# Editing a minibinder against a Spo0E family phosphatase

The starting design is a helical minibinder of 94 residues, and the model cannot settle where it sits on its target, an aspartyl-phosphate phosphatase of the Spo0E family from Paenibacillus. All structures and binding outcomes here come from prediction, not measurement.

Target sequence: MANLNYLQHRIELARAELHKIAEERDNLLHPEVLEHSEQLDLWLNQYNQELRLHGTRKKPIVHTIGLSESI

Starting design: SMEKEKAVKVIRRKVYRIAFGLYGDKEDAEIIADAVFLELKKLSEELVMSLLRSALLPNPKEFLKDARDVFKKNVPPSPDRKKAIAFLEEMINN

Folding the sequences together gives this model.
């Protein structure tokens, strides 16, 4: 649980930086934009892994997806 | 077009990560991402690039709503579209 607050902070910083870079470029497929998107994805992956380890995520149900949780 | 194809792949990856984050199952995330990918390929390049901005910048729930709404408005009804929209709606309401 202690890591979740840290990871949330890192995610918000990475999201803000991605927003800035995307506005500075005329092409969202620009390598810099995609690099920052990948950095955000890595932090989100760590956050989601921490949630799964603590049992706070929904059950995986492909044929009936119905459990709610924020992303 | 090459730009559209690259953008669709980037968007698919975001759907995969959202689905994996919610459900923790690689096979489920692949199935969901592929369902959305099929519908993305049916959109014009202009709509794909608009969704790319939504996928990269706002929070995931807003992106999922944008994708659902774009599919409803711009993709002809089909069983594949129904499946993709159902997955998006389940993730939105999760």

Each trial edits the binder and is compared with the reference, the best design so far.

## Trial 1: F20K/D25S

F20K/D25S is predicted to leave binding about the same. It replaces an aromatic ring in the binder's first helix with a positive side chain and removes a negative charge from the following loop. The binder still has no reliable placement, and the starting design remains the reference.

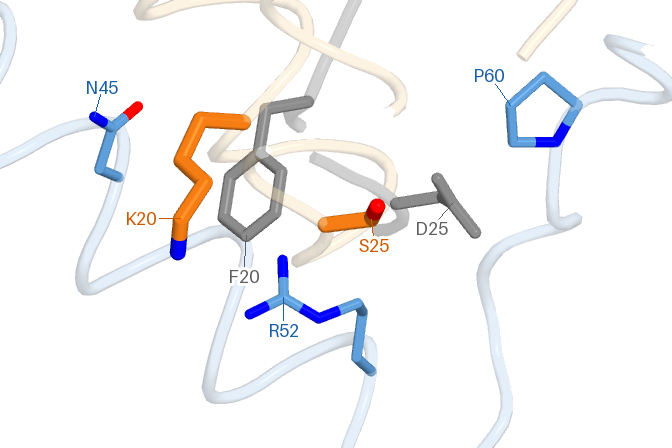
F20K/D25S with target Asn45, Arg52 and Pro60; close-ups show old side chains in gray, new ones in orange and target residues in blue. Each close-up shows one of several predicted models, with close polar atoms joined by dashes; the text goes by what most predictions agree on, which may be fewer bonds.

## Trial 2: L56I/N94R

L56I/N94R is expected neither to help nor to hurt. The edits move a hydrophobic branch closer to the backbone in helix 3 and add a positive side chain at the C-terminus. Docking stays uncertain, and neither is kept.

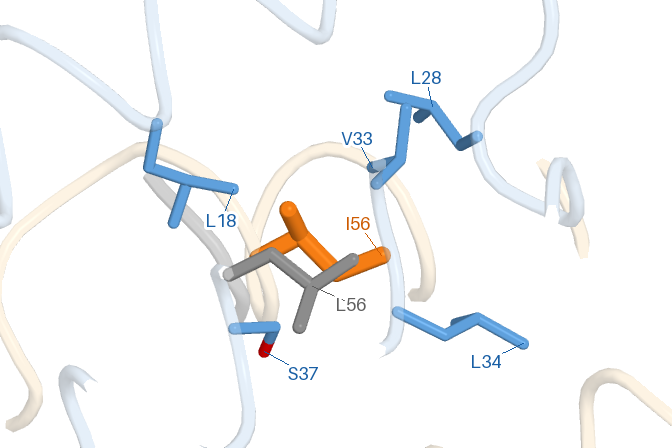
L56I with target Leu18, Leu28, Val33, Leu34 and Ser37.

## Trial 3: G24I/L52Q

G24I/L52Q is predicted to diminish binding. A flexible loop glycine becomes bulky, and a hydrophobic position in helix 3 becomes polar. Either might be costly, but with no dependable pose, contacts cannot explain the result. The pair is discarded.

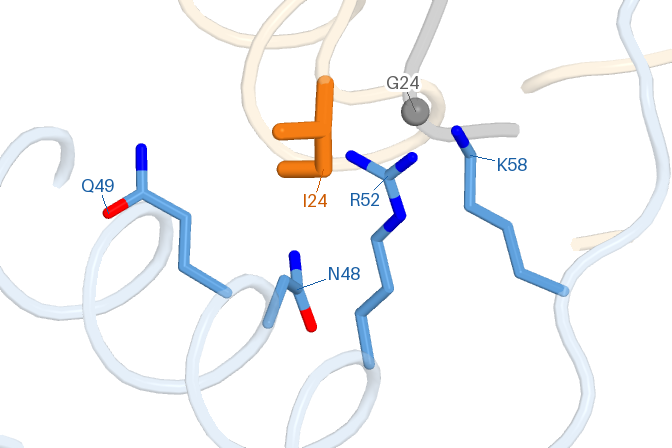
G24I with target Asn48, Gln49, Arg52 and Lys58.

## Trial 4: L57Y/F87Y

With L57Y/F87Y, the design is about as likely to bind as before, by the model. Tyrosines enter helices 3 and 5, but the binder's placement remains unresolved, so this says little about their fit at an interface. The reference stands.

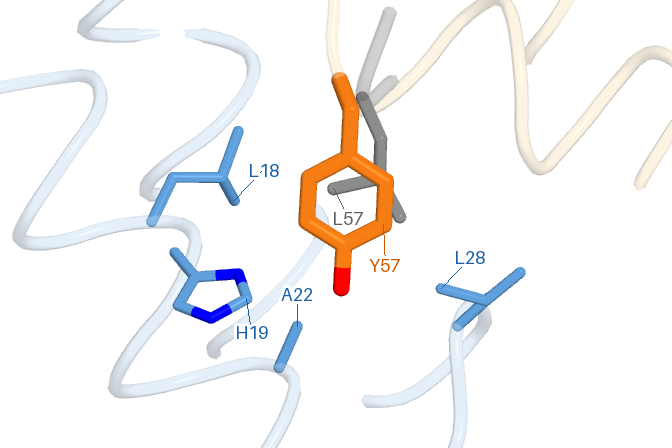
L57Y with target Leu18, His19, Ala22 and Leu28.

## Trial 5: M2P/N59T

M2P/N59T is predicted to boost binding, and it becomes the reference. The binder now adopts a defined pose. Pro2, at the start of helix 1, makes no lasting target contact, while Thr59, in the loop after helix 3, only grazes target Arg15. So little contact hardly explains the gain, which may arise from local backbone preferences at either site.

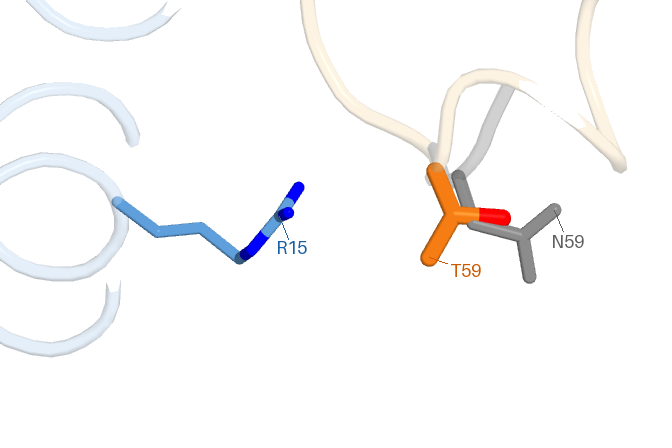
N59T with target Arg15.

## Trial 6: I18V/E90S

I18V/E90S has no appreciable effect on predicted binding. Binder position 18 stays clear of the target in both forms. In helix 5, Glu90 rests against target Ile61, whereas the shorter serine just brushes target Ile65. Binder Tyr23 and Asn94 also leave target Lys58, suggesting that these contacts contribute little. The edits are not retained.

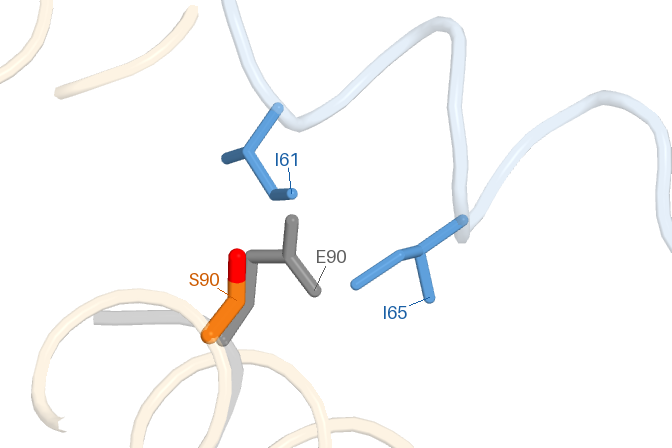
E90S with target Ile61 and Ile65.

## Trial 7: K14E/E90I

K14E/E90I is predicted to destabilize the complex severely, and the defined pose disappears. In the reference, binder Lys14 forms a salt bridge with target Asp41, and binder Glu90 lies against target Ile61. Glutamate at 14 would turn attraction into repulsion, a plausible cause, although the isoleucine may share the blame. Both are rejected.

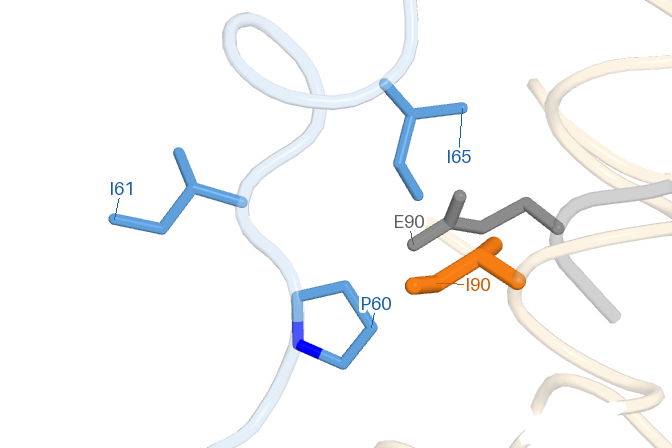
E90I with target Pro60, Ile61 and Ile65.

## Trial 8: L22Q/P79E

The model finds L22Q/P79E no more or less likely to bind. Binder Leu22, in helix 1, skims target Asn48, Arg52 and Lys58; glutamine is similarly peripheral, with target Arg57 replacing Lys58. Position 79 in helix 5 makes no steady contact either way. Binder Tyr23 and Asn94 again leave target Lys58 without evident cost, and the reference is unchanged.

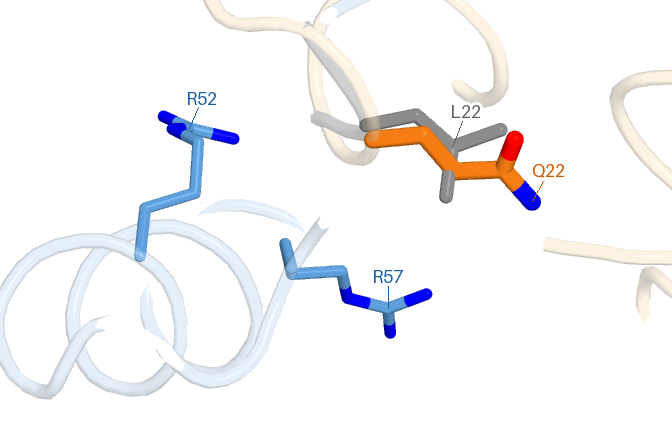
L22Q with target Arg52 and Arg57.

## Trial 9: R17D/L22N

R17D/L22N is expected to hurt. Binder Arg17 lies against target Glu38 and Asp41, forming a salt bridge with Glu38. Aspartate gives this up and brings its own negative charge close to Asp41. There are gains: binder Asn22 and Lys14 hydrogen-bond to target Lys58 and Ser37, respectively, and binder Leu57 meets target Leu18. The charge mismatch probably outweighs them, and the pair is dropped.

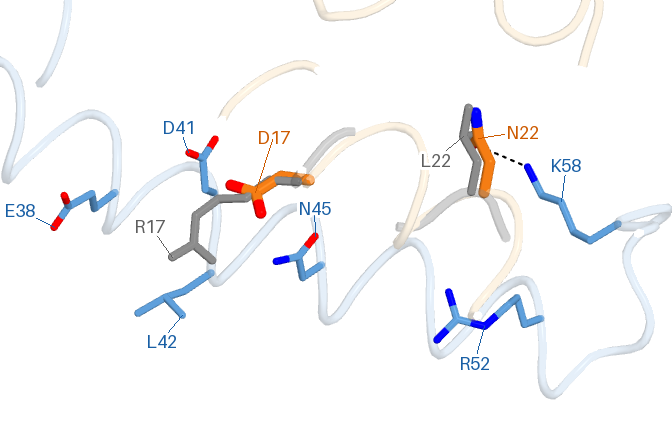
R17D/L22N with target Glu38, Asp41, Leu42, Asn45, Arg52 and Lys58.

## Trial 10: K6M/L52F/R53K

K6M/L52F/R53K is predicted to diminish binding sharply, leaving no reliable pose. All three original residues meet one hydrophobic target loop: Lys6 contacts its Leu29, Arg53 its Leu28, and Leu52 both. A rigid phenylalanine may fit poorly where leucine nestles, but the three effects cannot be separated. None is carried forward.

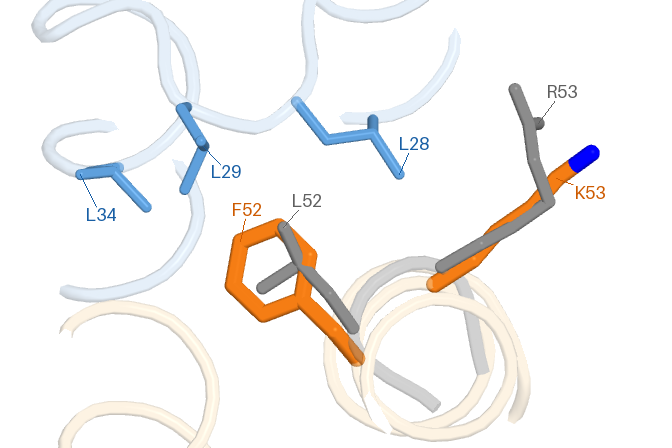
L52F/R53K with target Leu28, Leu29 and Leu34.

## Trial 11: P58A/K83I

P58A/K83I is predicted to stabilize the complex and becomes the new reference. Binder Pro58 only grazes target Arg15, whereas Ala58 makes a backbone hydrogen bond to it. Position 83, in helix 5, has no steady target contact before or after.

Elsewhere, binder Leu57 settles against target Leu18 and Ala22, and binder Arg13 forms a salt bridge with target Glu38. Binder Glu90 and Asn94 release target Ile61 and Lys58. Removing proline's ring may let the loop seat better, though a contribution from Ile83 cannot be excluded.

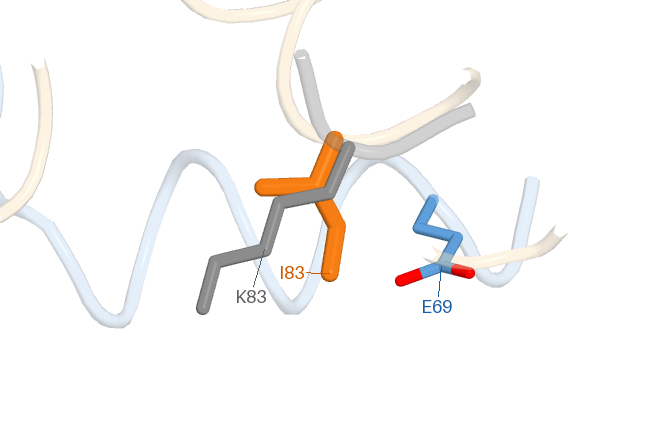
K83I with target Glu69.

## Trial 12: L57Y/E90G

L57Y/E90G makes the design far less likely to bind, by the model, and is rejected. Binder Leu57 fits against target Leu18, His19 and Ala22, with a backbone hydrogen bond to His19. Tyrosine reaches target Glu23 with a new hydrogen bond but loses both the Leu18 contact and the backbone bond. Gly90 gives up the glutamate's contact with target Pro60 and may loosen helix 5.

The tyrosine may be too large for this site. Its apparent harmlessness in trial 4 could simply reflect the lack of a settled interface to disturb.

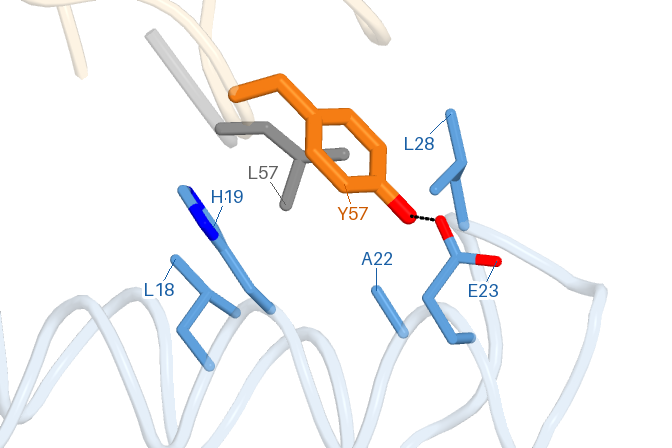
L57Y with target Leu18, His19, Ala22, Glu23 and Leu28.

## Trial 13: F37Y/E90A

Predicted binding holds steady with F37Y/E90A. Binder position 37, in helix 2, stays out of the interface. Ala90 leans on target Ile61 where glutamate met Pro60. Together with the earlier serine, this suggests that position 90 needs neither a charge nor a long side chain. The reference stays in place.

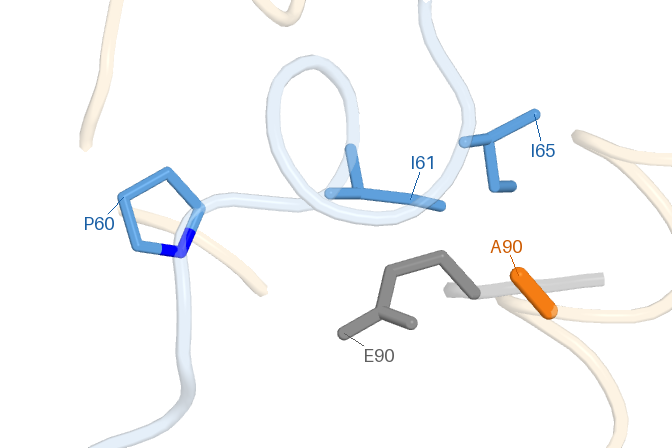
E90A with target Pro60, Ile61 and Ile65.

## Trial 14: K6L/I18V/F87R

K6L/I18V/F87R is expected to help, and all three edits enter the reference. Binder Leu6 keeps the lysine's contact with target Leu29, offering it a fully hydrophobic partner. Val18 lightly touches target Leu67, where isoleucine had no steady contact. Arg87 abandons the phenylalanine's packing against target Val62 and Ile65.

The pose shifts, and binder Glu90 takes over from Ile31 in contacting target Val62. A better match at Leu29 and the repositioning are both plausible explanations, but no edit can be credited alone.

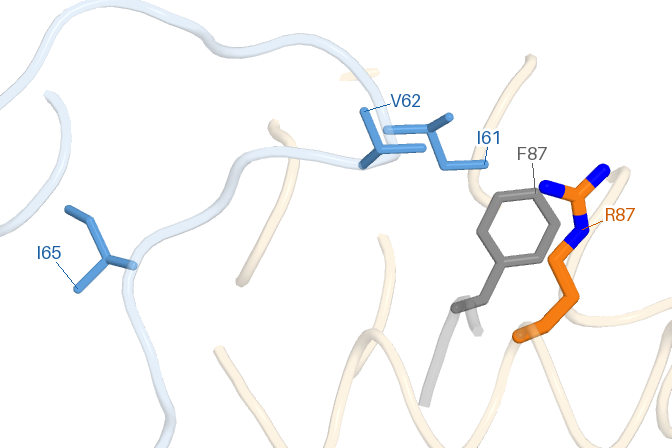
F87R with target Ile61, Val62 and Ile65.

## Trial 15: P2M/T59D/K82E

P2M/T59D/K82E is predicted to destabilize the complex. Binder Thr59 packs against target Ile71, while aspartate merely grazes target Arg15. Positions 2 and 82 remain out of steady contact, and binder Glu90 loses target Val62. Binder Glu3, Arg17 and Tyr23 gain contacts with target Leu29, Asn45 and Lys59, respectively, without making up the difference. Threonine's methyl group may suit the isoleucine better than a carboxylate does, although losing Pro2 could also matter. The edits are set aside.

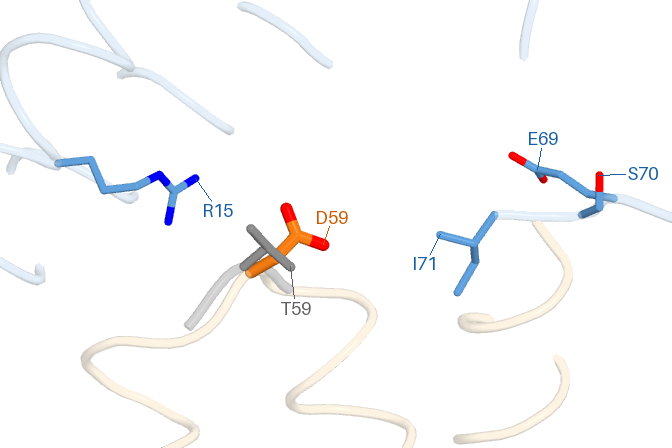
T59D with target Arg15, Glu69, Ser70 and Ile71.

## Trial 16: L6Y/A7V/E90H

L6Y/A7V/E90H is predicted to diminish binding. Binder Tyr6 still meets target Leu29, and Val7 packs against it more fully than alanine did, but His90 loses target Val62. Although binder Leu57 gains target Leu28, helix 1 loses its Val10 packing on target Leu34, its Arg13 salt bridge to target Glu38 and its Phe20 backbone bond to target Arg52. Extra bulk near the start of the helix may displace it. The reference is retained.

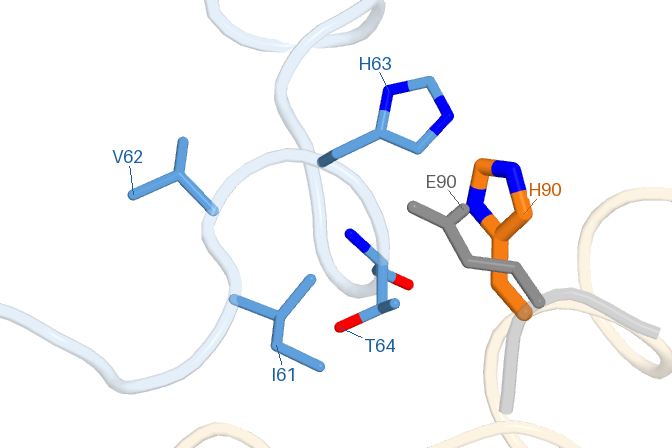
E90H with target Ile61, Val62, His63 and Thr64.

## The final design

The best design comes from trial 14 and carries M2P/K6L/I18V/P58A/N59T/K83I/F87R. By the model, it is far more likely to bind than the starting design, and its interface is predicted with confidence.

Final sequence: SPEKELAVKVIRRKVYRVAFGLYGDKEDAEIIADAVFLELKKLSEELVMSLLRSALLATPKEFLKDARDVFKKNVPPSPDRKIAIARLEEMINN

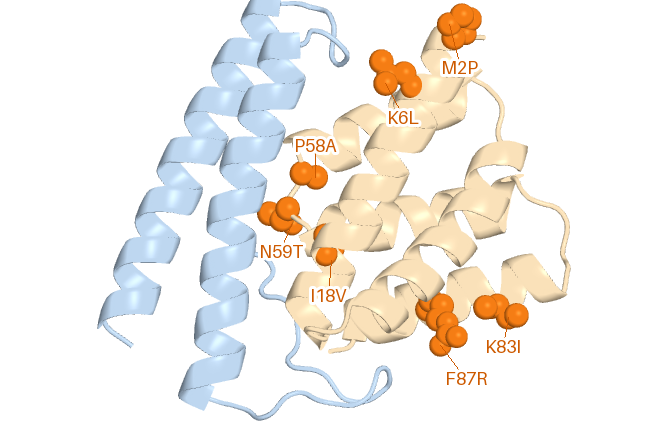
The whole final complex, with the target pale blue, the binder pale orange and side chains that differ from the start as orange spheres.

## What this target wants

The predictions favor positive side chains at binder positions 13, 14 and 17, facing target Glu38 and Asp41. Beside this acidic patch, target Leu28, Leu29 and Leu34 take mostly aliphatic partners: binder Leu6, Val10, Leu52 and Leu56, supported by Arg53. Binder Leu57 covers target Leu18, His19 and Ala22, and the following loop favors Ala58, with its backbone bond to target Arg15, and Thr59, against target Ile71.

Around this core, binder Phe20 and Gly21 make backbone bonds to target Arg52, and binder Pro60 packs on target Leu44. The target's tail is met by binder Leu22 at Leu67, Tyr23 at Thr64, Glu90 at Val62, and Lys61 and Lys65 near Glu69, where Lys65 forms a salt bridge.

The predictions argue against acidic residues at binder positions 14, 17 and 59, and against aromatic replacements for the leucines at 6, 52 and 57. Position 90 tolerates alanine or serine, while glycine, isoleucine and histidine appear only in poorer designs. Because every trial combines edits, these preferences remain inferences.